Student: What surface of the target, a DUF1904 domain-containing protein, does this nanobody cover?

The target sequence is MPHIVFRGITTEQLKHISKPLVEELAEICECGTDNFTLELPSSTFVFNGEEIEAFPLIEVKWFERGQEIRNRFAKAITTYVMDFGLPEVEVVFTVFTESAYYINGKHCAS

The starting nanobody is QVQLVESGGGLVQAEGSLRLSCLVSGDVSGIYWMGWYRQAPGKQREFVARIFDSGNLDYADSVRGRFTISKDNSKKTLYLQMGSLQPEDTAVYYCRLVALETYWGQGTQVTVSS

This is the structural model for those sequences.
């Protein structure tokens, strides 16, 4: 159930890569492509009191799969996003706790 | 119908070179990238190299500096120049094309003798 939040790219860029990227990520995780959610929120970047240009910052929210899988995930995302000609792409991982994740009022730990 | 046909495989001595080709037949639009994978006996298929439609390149660490991927759009052909070959490079090499659909070739055998 990876939830991937993209910042610093356009809607058209995300739409363009979404299918091949999710297919590759699903191969890495050995799961179905229907397990992935991609989100592009509206965001404003602020530095030193001023609005600045957004940079590519991608957050992967997931259940932990170990360092080897994480490395391959990060490399795949970075490769597809850098292909837009972006010189730097940041990818960060946030791990779900099963007992803190609820579907229809039931947590995933049981 | 889209088909990928690999050629150029064979037997080569260690430290030798080979050039693989992949001919694309049929009409394909919206190509994201083309690349090479390989599978040694008893192992999972692994990524080797790819070239994005933009021209950007991505290599597996195990082949970086020894292999060079390229394409010739006028000939609809993808290439893999393999140098400094080692016995560990022995595998069936597969061409892959990723567009709206994903396509695989039949594979070509590369055998590197010591």
């Amino acid at each position: 159930m990876p939830h991937i939040v993209f910042r610093g790219i356009t809607t058209e860029q995300l739409k363009h890569i979404s299918k091949p990227l999710v297919e590759e990520l699903a191969e890495i995780c050995e799961c179905g492509t229907d397990n992935f959610t991609l989100e592009l929120p509206s965001s404003t970047f602020v530095f030193n009191g001023e609005e600045i240009e957004a940079f590519p910052l991608i957050e992967v929210k997931w259940f932990e799969r170990g360092q080897e899988i994480r490395n391959r995930f990060a490399k795949a995302i970075t490769t597809y996003v850098m292909d837009f000609g972006l010189p730097e792409v940041e990818v960060v991982f946030t791990v779900f706790t099963e007992s803190a994740y609820y579907i229809n009022g039931k947590h995933c730990a049981s | 119908q889209v088909q990928l046909v690999e050629s150029g495989g064979g037997l080569v001595q260690a430290e030798g070179s080979l050039r693989l080709s992949c001919l694309v037949s049929g009409d394909v639009s919206g190509i994201y990238w083309m690349g090479w994978y390989r599978q040694a006996p008893g192992k999972q298929r692994e990524f080797v190299a790819r070239i994005f439609d933009s021209g950007n390149l991505d290599y597996a660490d195990s082949v970086r500096g020894r292999f060079t991927i390229s394409k010739d759009n006028s000939k609809k052909t993808l290439y893999l120049q393999m140098g400094s070959l080692q016995p560990e490079d022995t595998a069936v090499y597969y061409c892959r094309l990723v567009a709206l659909e994903t396509y695989w070739g039949q594979g070509t055998q590369v055998t590197v003798s010591s």

Tutor: A largely helical patch, with His16, Lys19, Pro20, Glu24 and Glu27 along one stretch and Lys75, Thr79, Tyr80 and Asp83 along another. Numbering is sequential along each chain, without an antibody scheme. All structures and effects here come from computation, not experiment.

Student: How would the binder mutations Ser54Lys + Leu100Asn + Glu101Lys change engagement?

Tutor: They are predicted to weaken it greatly. Originally, Ser54 in CDR2 hydrogen-bonds to target Asp83, the backbone of Leu100 in CDR3 bonds to Lys19, and Glu101 has no steady partner. The mutant has no reliable placement, so the cause is unclear.

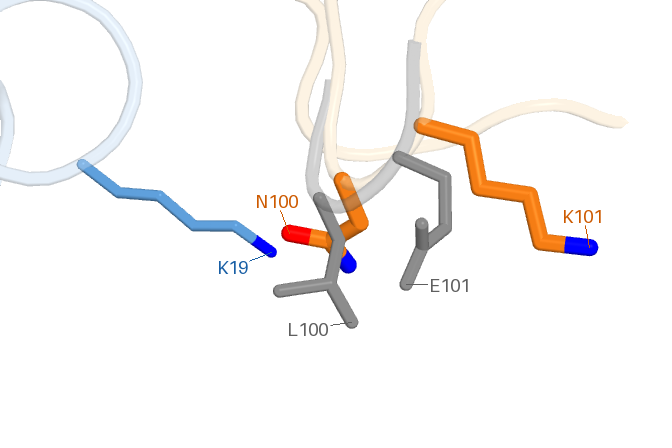
Leu100Asn and Glu101Lys near Lys19, with old side chains gray, new ones orange and target residues blue. The close-ups each come from a single predicted structure, whose polar contacts are dashed; the text goes by what most predictions agree on, which may be fewer bonds.

Student: Is Tyr32Met + Phe52His + Leu100Glu a downgrade?

Tutor: Yes, a large predicted one, with no dependable docking. Tyr32 in CDR1 lay against target His16 and Pro20, bonding to the His16 backbone, while Phe52 in CDR2 covered Thr79, Tyr80 and Asp83. Disturbing both patches may be too much.

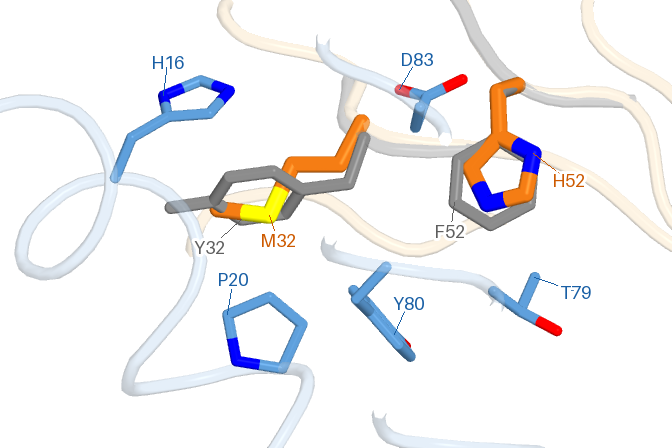
Phe52His and Tyr32Met overlaid on the earlier pose, with His16, Pro20, Thr79, Tyr80 and Asp83.

Student: How would Tyr32Phe + Arg50Tyr + Phe52Met change the interaction?

Tutor: It should weaken sharply, leaving the placement uncertain. Phenylalanine lacks Tyr32's hydroxyl, and tyrosine cannot reproduce the salt bridge from Arg50 in CDR2 to target Glu24. No single mutation can be blamed.

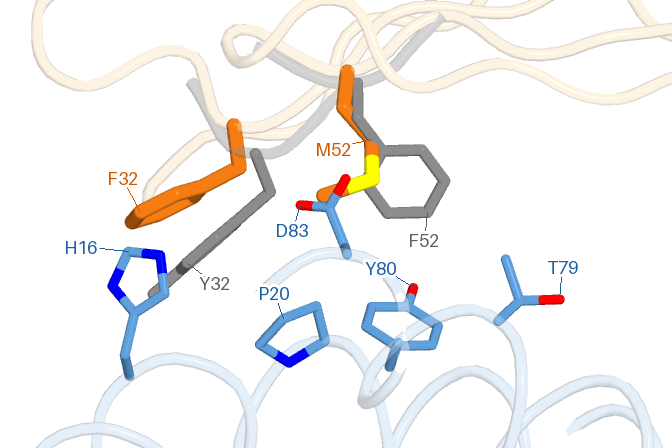
Tyr32Phe and Phe52Met overlaid on the earlier pose, with His16, Pro20, Thr79, Tyr80 and Asp83.

Student: What would you anticipate from Arg96Tyr + Val98Ala in CDR3?

Tutor: A predicted decline. Arg96's salt bridge to target Glu27 gives way to a tyrosine hydrogen bond with Glu23, and Ala98 rests on Pro20, which valine only grazed. The binder shifts, gaining framework contacts with Glu27 and Glu30, but its Tyr32 loses Pro20 and the His16 bond, and Phe52 leaves Tyr80.

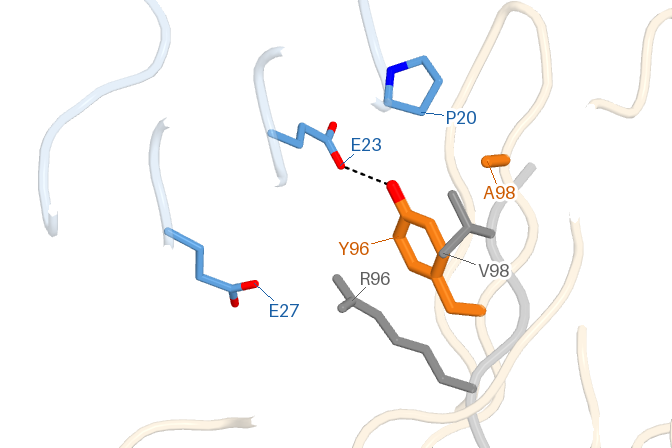
Arg96Tyr and Val98Ala with Pro20, Glu23 and Glu27.

Student: How would Ile31Val + Trp33Ala + Leu100Phe affect engagement?

Tutor: Modelled engagement falls steeply, with no settled pose. In CDR1, Ile31 had no steady contact, but Trp33 leaned on and hydrogen-bonded to target Tyr80. Alanine's methyl cannot replace that ring, which may contribute.

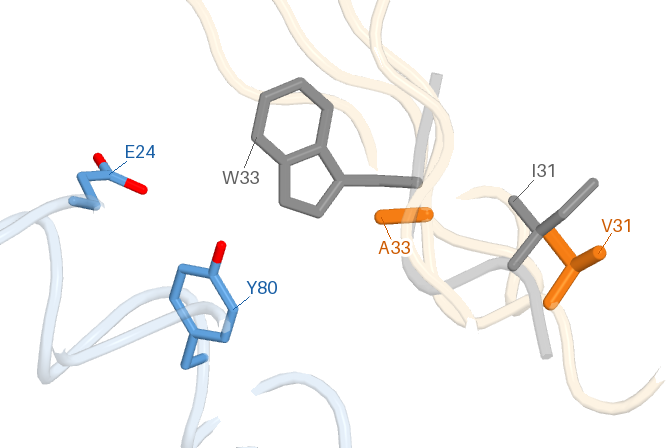
Trp33Ala and Ile31Val with Glu24 and Tyr80.

Student: Should Phe52Gln + Ser54Asp count as a downgrade?

Tutor: Yes, a severe one in the prediction, without a trustworthy complex. Glutamine puts a polar group where the ring covered target Thr79 and Tyr80, and aspartate may repel Asp83, serine's former partner.

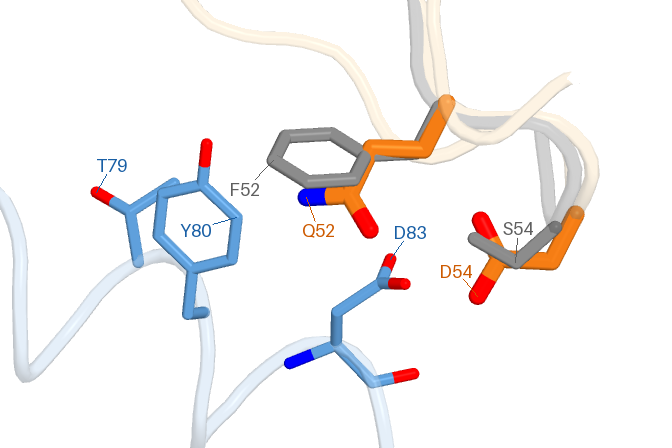
Phe52Gln and Ser54Asp overlaid on the earlier pose, with Thr79, Tyr80 and Asp83.

Student: What would Tyr32Gln + Arg50Phe + Ser54Asn do to the interaction?

Tutor: It is expected to weaken greatly, and no clear pose emerges. The ring against target Pro20 and the charge facing Glu24 disappear together, while the hydrogen-bond partner of Asp83 changes.

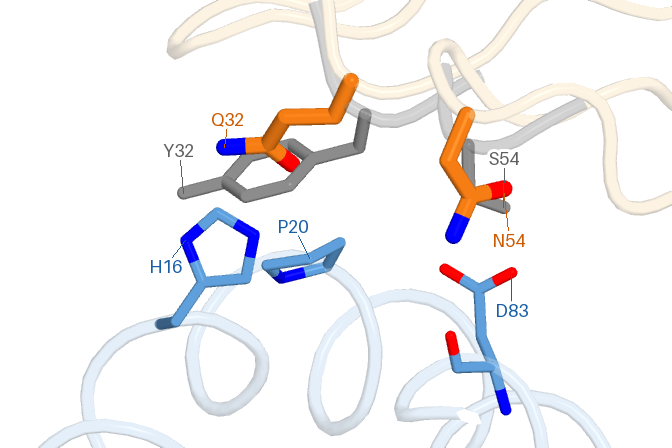
Tyr32Gln and Ser54Asn overlaid on the earlier pose, with His16, Pro20 and Asp83.

Student: What do you expect from Trp33Tyr + Leu100Arg?

Tutor: A large computed decline, with unresolved docking. Tyrosine may fit target Tyr80 less well than tryptophan, or arginine may bring unwelcome positive charge near Lys19.

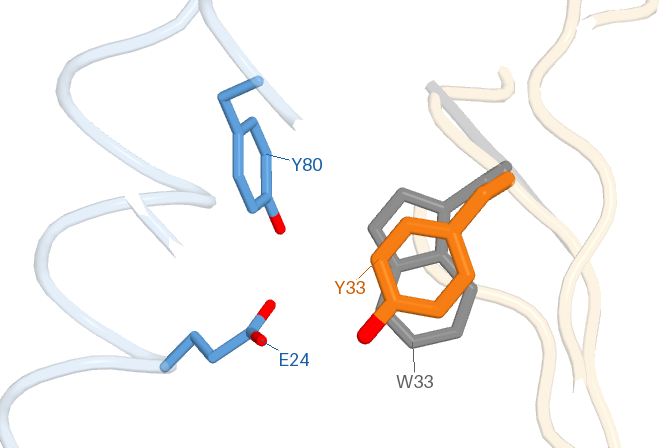
Trp33Tyr with Glu24 and Tyr80.

Student: How would Asn56Thr in CDR2 change engagement?

Tutor: It is predicted to strengthen it. Like asparagine, threonine hydrogen-bonds to target Asp83, but it also nestles against that residue, probably helped by its compact, branched shape. This becomes the best design so far, and the next mutants build on it.

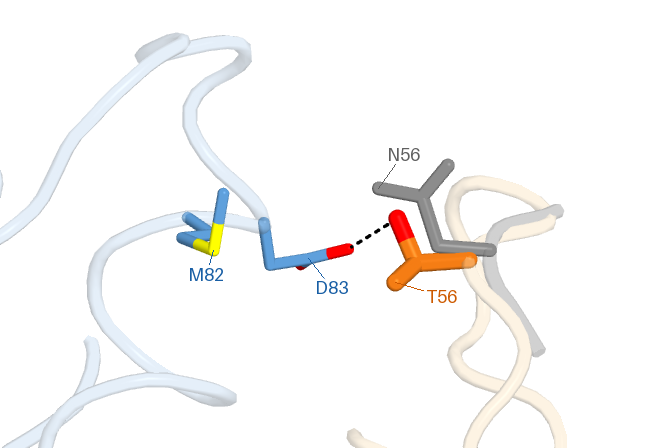
Asn56Thr with Met82 and Asp83.

Student: Is Arg50Met a step down from that?

Tutor: Yes, a large predicted drop, with no reliable placement. Methionine is long and flexible but uncharged, suggesting that the binder depends on the salt bridge to target Glu24.

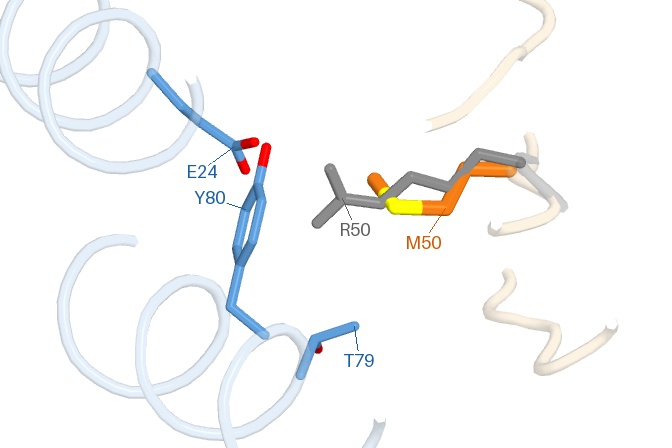
Arg50Met overlaid on the earlier pose, with Glu24, Thr79 and Tyr80.

Student: How would Trp33Gln alter the interaction?

Tutor: It should weaken it. Glutamine keeps the hydrogen bond to target Tyr80 but loses the ring's broad contact. Binder Tyr32 now meets Tyr80 and the framework reaches Glu27 and Glu30, but the His16 and Lys19 bonds and Arg96's salt bridge go. Tryptophan's bulk seems to matter.

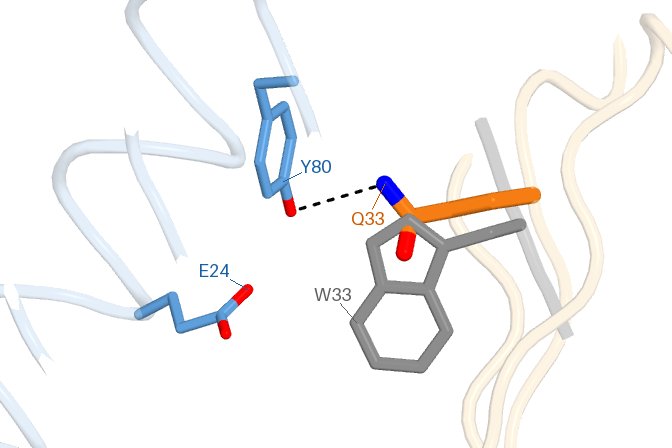
Trp33Gln with Glu24 and Tyr80.

Student: What outcome would Asp58Gln in CDR2 bring?

Tutor: A steep predicted decline, and the docking becomes uncertain. Aspartate touched target Thr79 and formed a salt bridge with Lys75. Its negative charge may also offset the binder's framework Arg64, which sits near that lysine; neutral glutamine cannot.

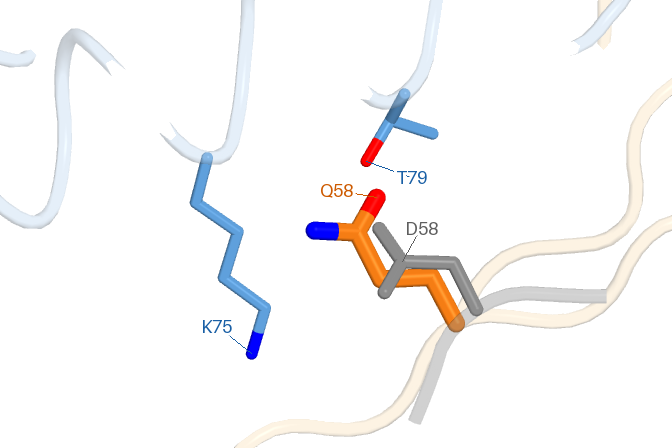
Asp58Gln with Lys75 and Thr79.

Student: How would Arg96Tyr alone change engagement?

Tutor: Computed engagement weakens greatly. The salt bridge to target Glu27 vanishes, tyrosine finds no steady partner, and binder Trp33 no longer rests against Tyr80. That indirect loss may be part of the cost.

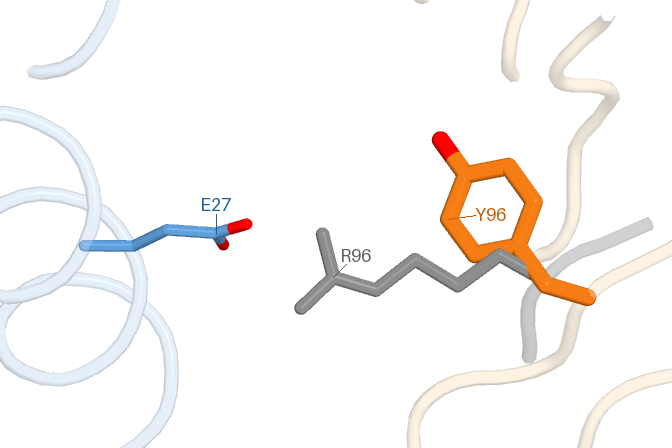
Arg96Tyr with Glu27.

Student: Would Arg50Asp + Tyr59Glu + Leu100Phe be a downgrade?

Tutor: Yes, a major predicted one, lacking a dependable pose. Tyr59 in CDR2 and Leu100 bonded to target Lys75 and Lys19 through their backbones. The likelier problem is Asp50, which would face Glu24 with a like charge.

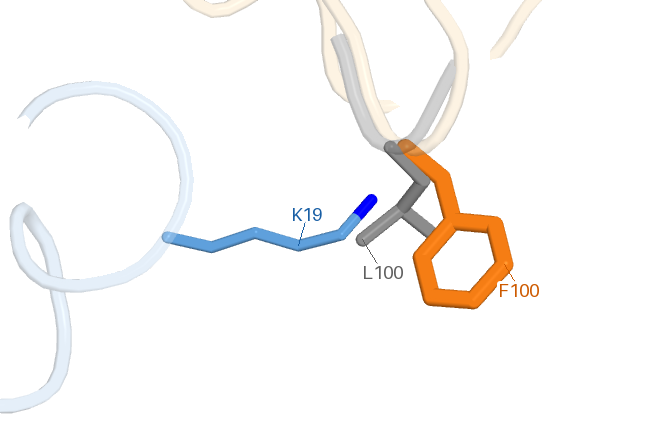
Leu100Phe overlaid on the earlier pose, with Lys19.

Student: How would Thr56Asn + Asp58Tyr + Leu100Phe change the interaction?

Tutor: It is expected to weaken sharply, with no clear docking. The mutant gives up threonine's fit against target Asp83 and the charge paired with Lys75, both favored by the single mutations.

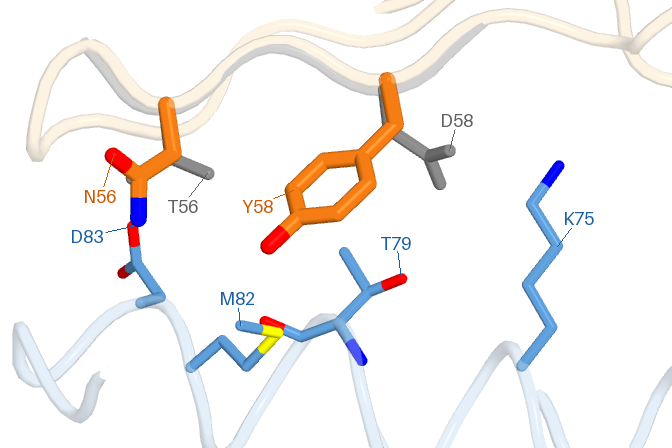
Asp58Tyr and Thr56Asn overlaid on the earlier pose, with Lys75, Thr79, Met82 and Asp83.

Student: What would you anticipate from Phe52Met + Ser54Lys?

Tutor: A predicted improvement, making this the best design so far. Met52 still covers target Thr79, Tyr80 and Asp83. Lys54 lies against Asp83 and bonds through its backbone, as binder Asp53, Gly55 and Thr56 now do too. That grip apparently outweighs losing the Arg96 salt bridge and Leu100's bond to Lys19. Both mutations appeared in poorer mutants, so context matters, and neither earns sole credit.

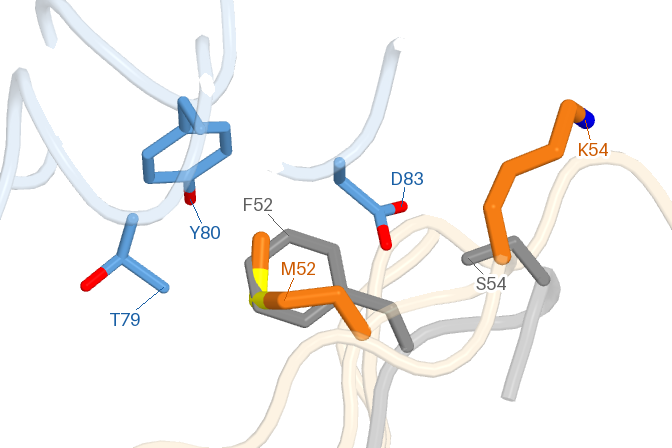
Phe52Met and Ser54Lys with Thr79, Tyr80 and Asp83.

Student: From there, how would Thr56Asn + Leu57Ile affect engagement?

Tutor: Modelled engagement drops greatly, and the pose becomes unreliable. Leu57 had no steady target contact, whereas Thr56 held Asp83 through both side chain and backbone. Losing threonine is the likelier cause, though isoleucine could distort the loop.

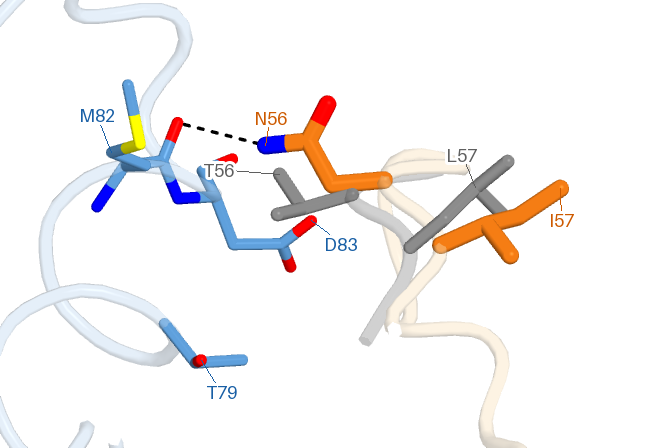
Thr56Asn and Leu57Ile with Thr79, Met82 and Asp83.

Student: Is Lys54Ala + Tyr59Asp + Glu101Asp a downgrade?

Tutor: No, a predicted upgrade, and all three mutations carry forward. Ala54 keeps the backbone bond and close contact with target Asp83, so lysine's charge seems unnecessary. Asp59 retains the backbone bond to Lys75, and Asp101 still has no steady partner. These unchanged contacts don't explain the gain.

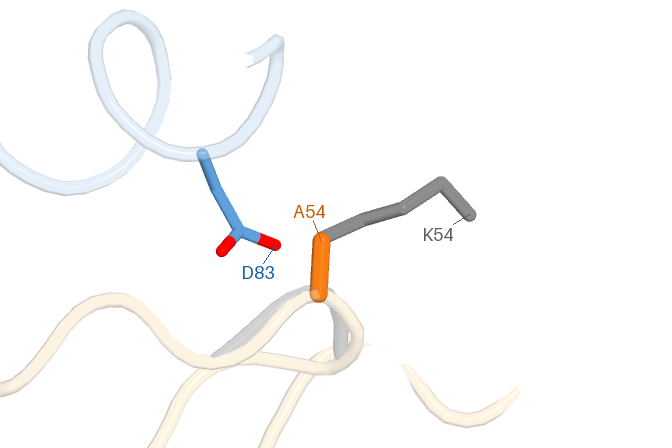
Lys54Ala with Asp83.

Student: What would Gly55Arg + Thr56Ser do to the interaction?

Tutor: It should weaken it greatly, leaving no convincing placement. Both positions bonded to target Asp83. Glycine may permit a turn that arginine strains, and serine lacks threonine's methyl.

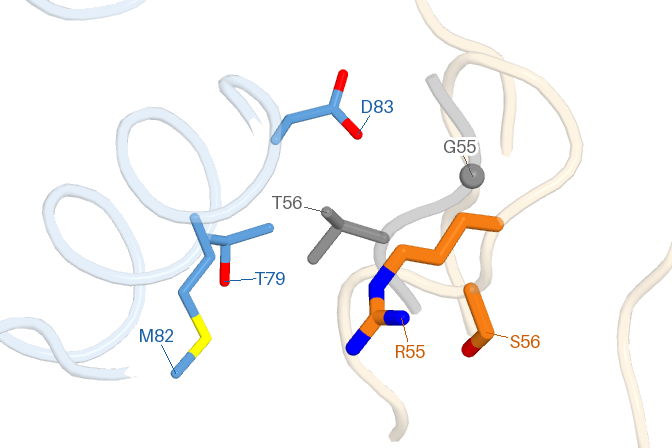
Thr56Ser and Gly55Arg overlaid on the earlier pose, with Thr79, Met82 and Asp83.

Student: Which design comes out best overall?

Tutor: The one carrying Phe52Met + Ser54Ala + Asn56Thr + Tyr59Asp + Glu101Asp. It is predicted to bind far better than the start, with a confidently modelled interface.

Its sequence is QVQLVESGGGLVQAEGSLRLSCLVSGDVSGIYWMGWYRQAPGKQREFVARIMDAGTLDDADSVRGRFTISKDNSKKTLYLQMGSLQPEDTAVYYCRLVALDTYWGQGTQVTVSS

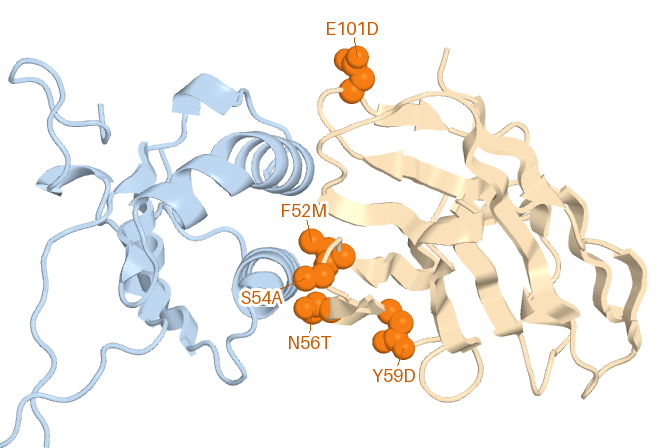
The final complex, with the target pale blue, the binder pale orange and side chains differing from the start as orange spheres.

Student: So what does this target want from a binder?

Tutor: The predictions favor a CDR2 loop whose backbone, from positions 53 to 56, grips target Asp83, with threonine at 56 and probably glycine at 55. Alanine suffices at 54, and a nonpolar side chain such as Met52 covers Thr79 and Tyr80. They also favor complementary charges, with binder Arg50 facing target Glu24 and Asp58 facing Lys75, and Trp33's large ring against Tyr80. Binder Tyr32 stays against His16 and Pro20, though it was never changed alone.

They disfavor neutralizing binder positions 50 or 58, shrinking Trp33, and putting tyrosine at 96, even though Arg96's salt bridge is absent from the final design. Acidic side chains facing target Glu24 or Asp83 also look risky, although that evidence comes only from combined mutations.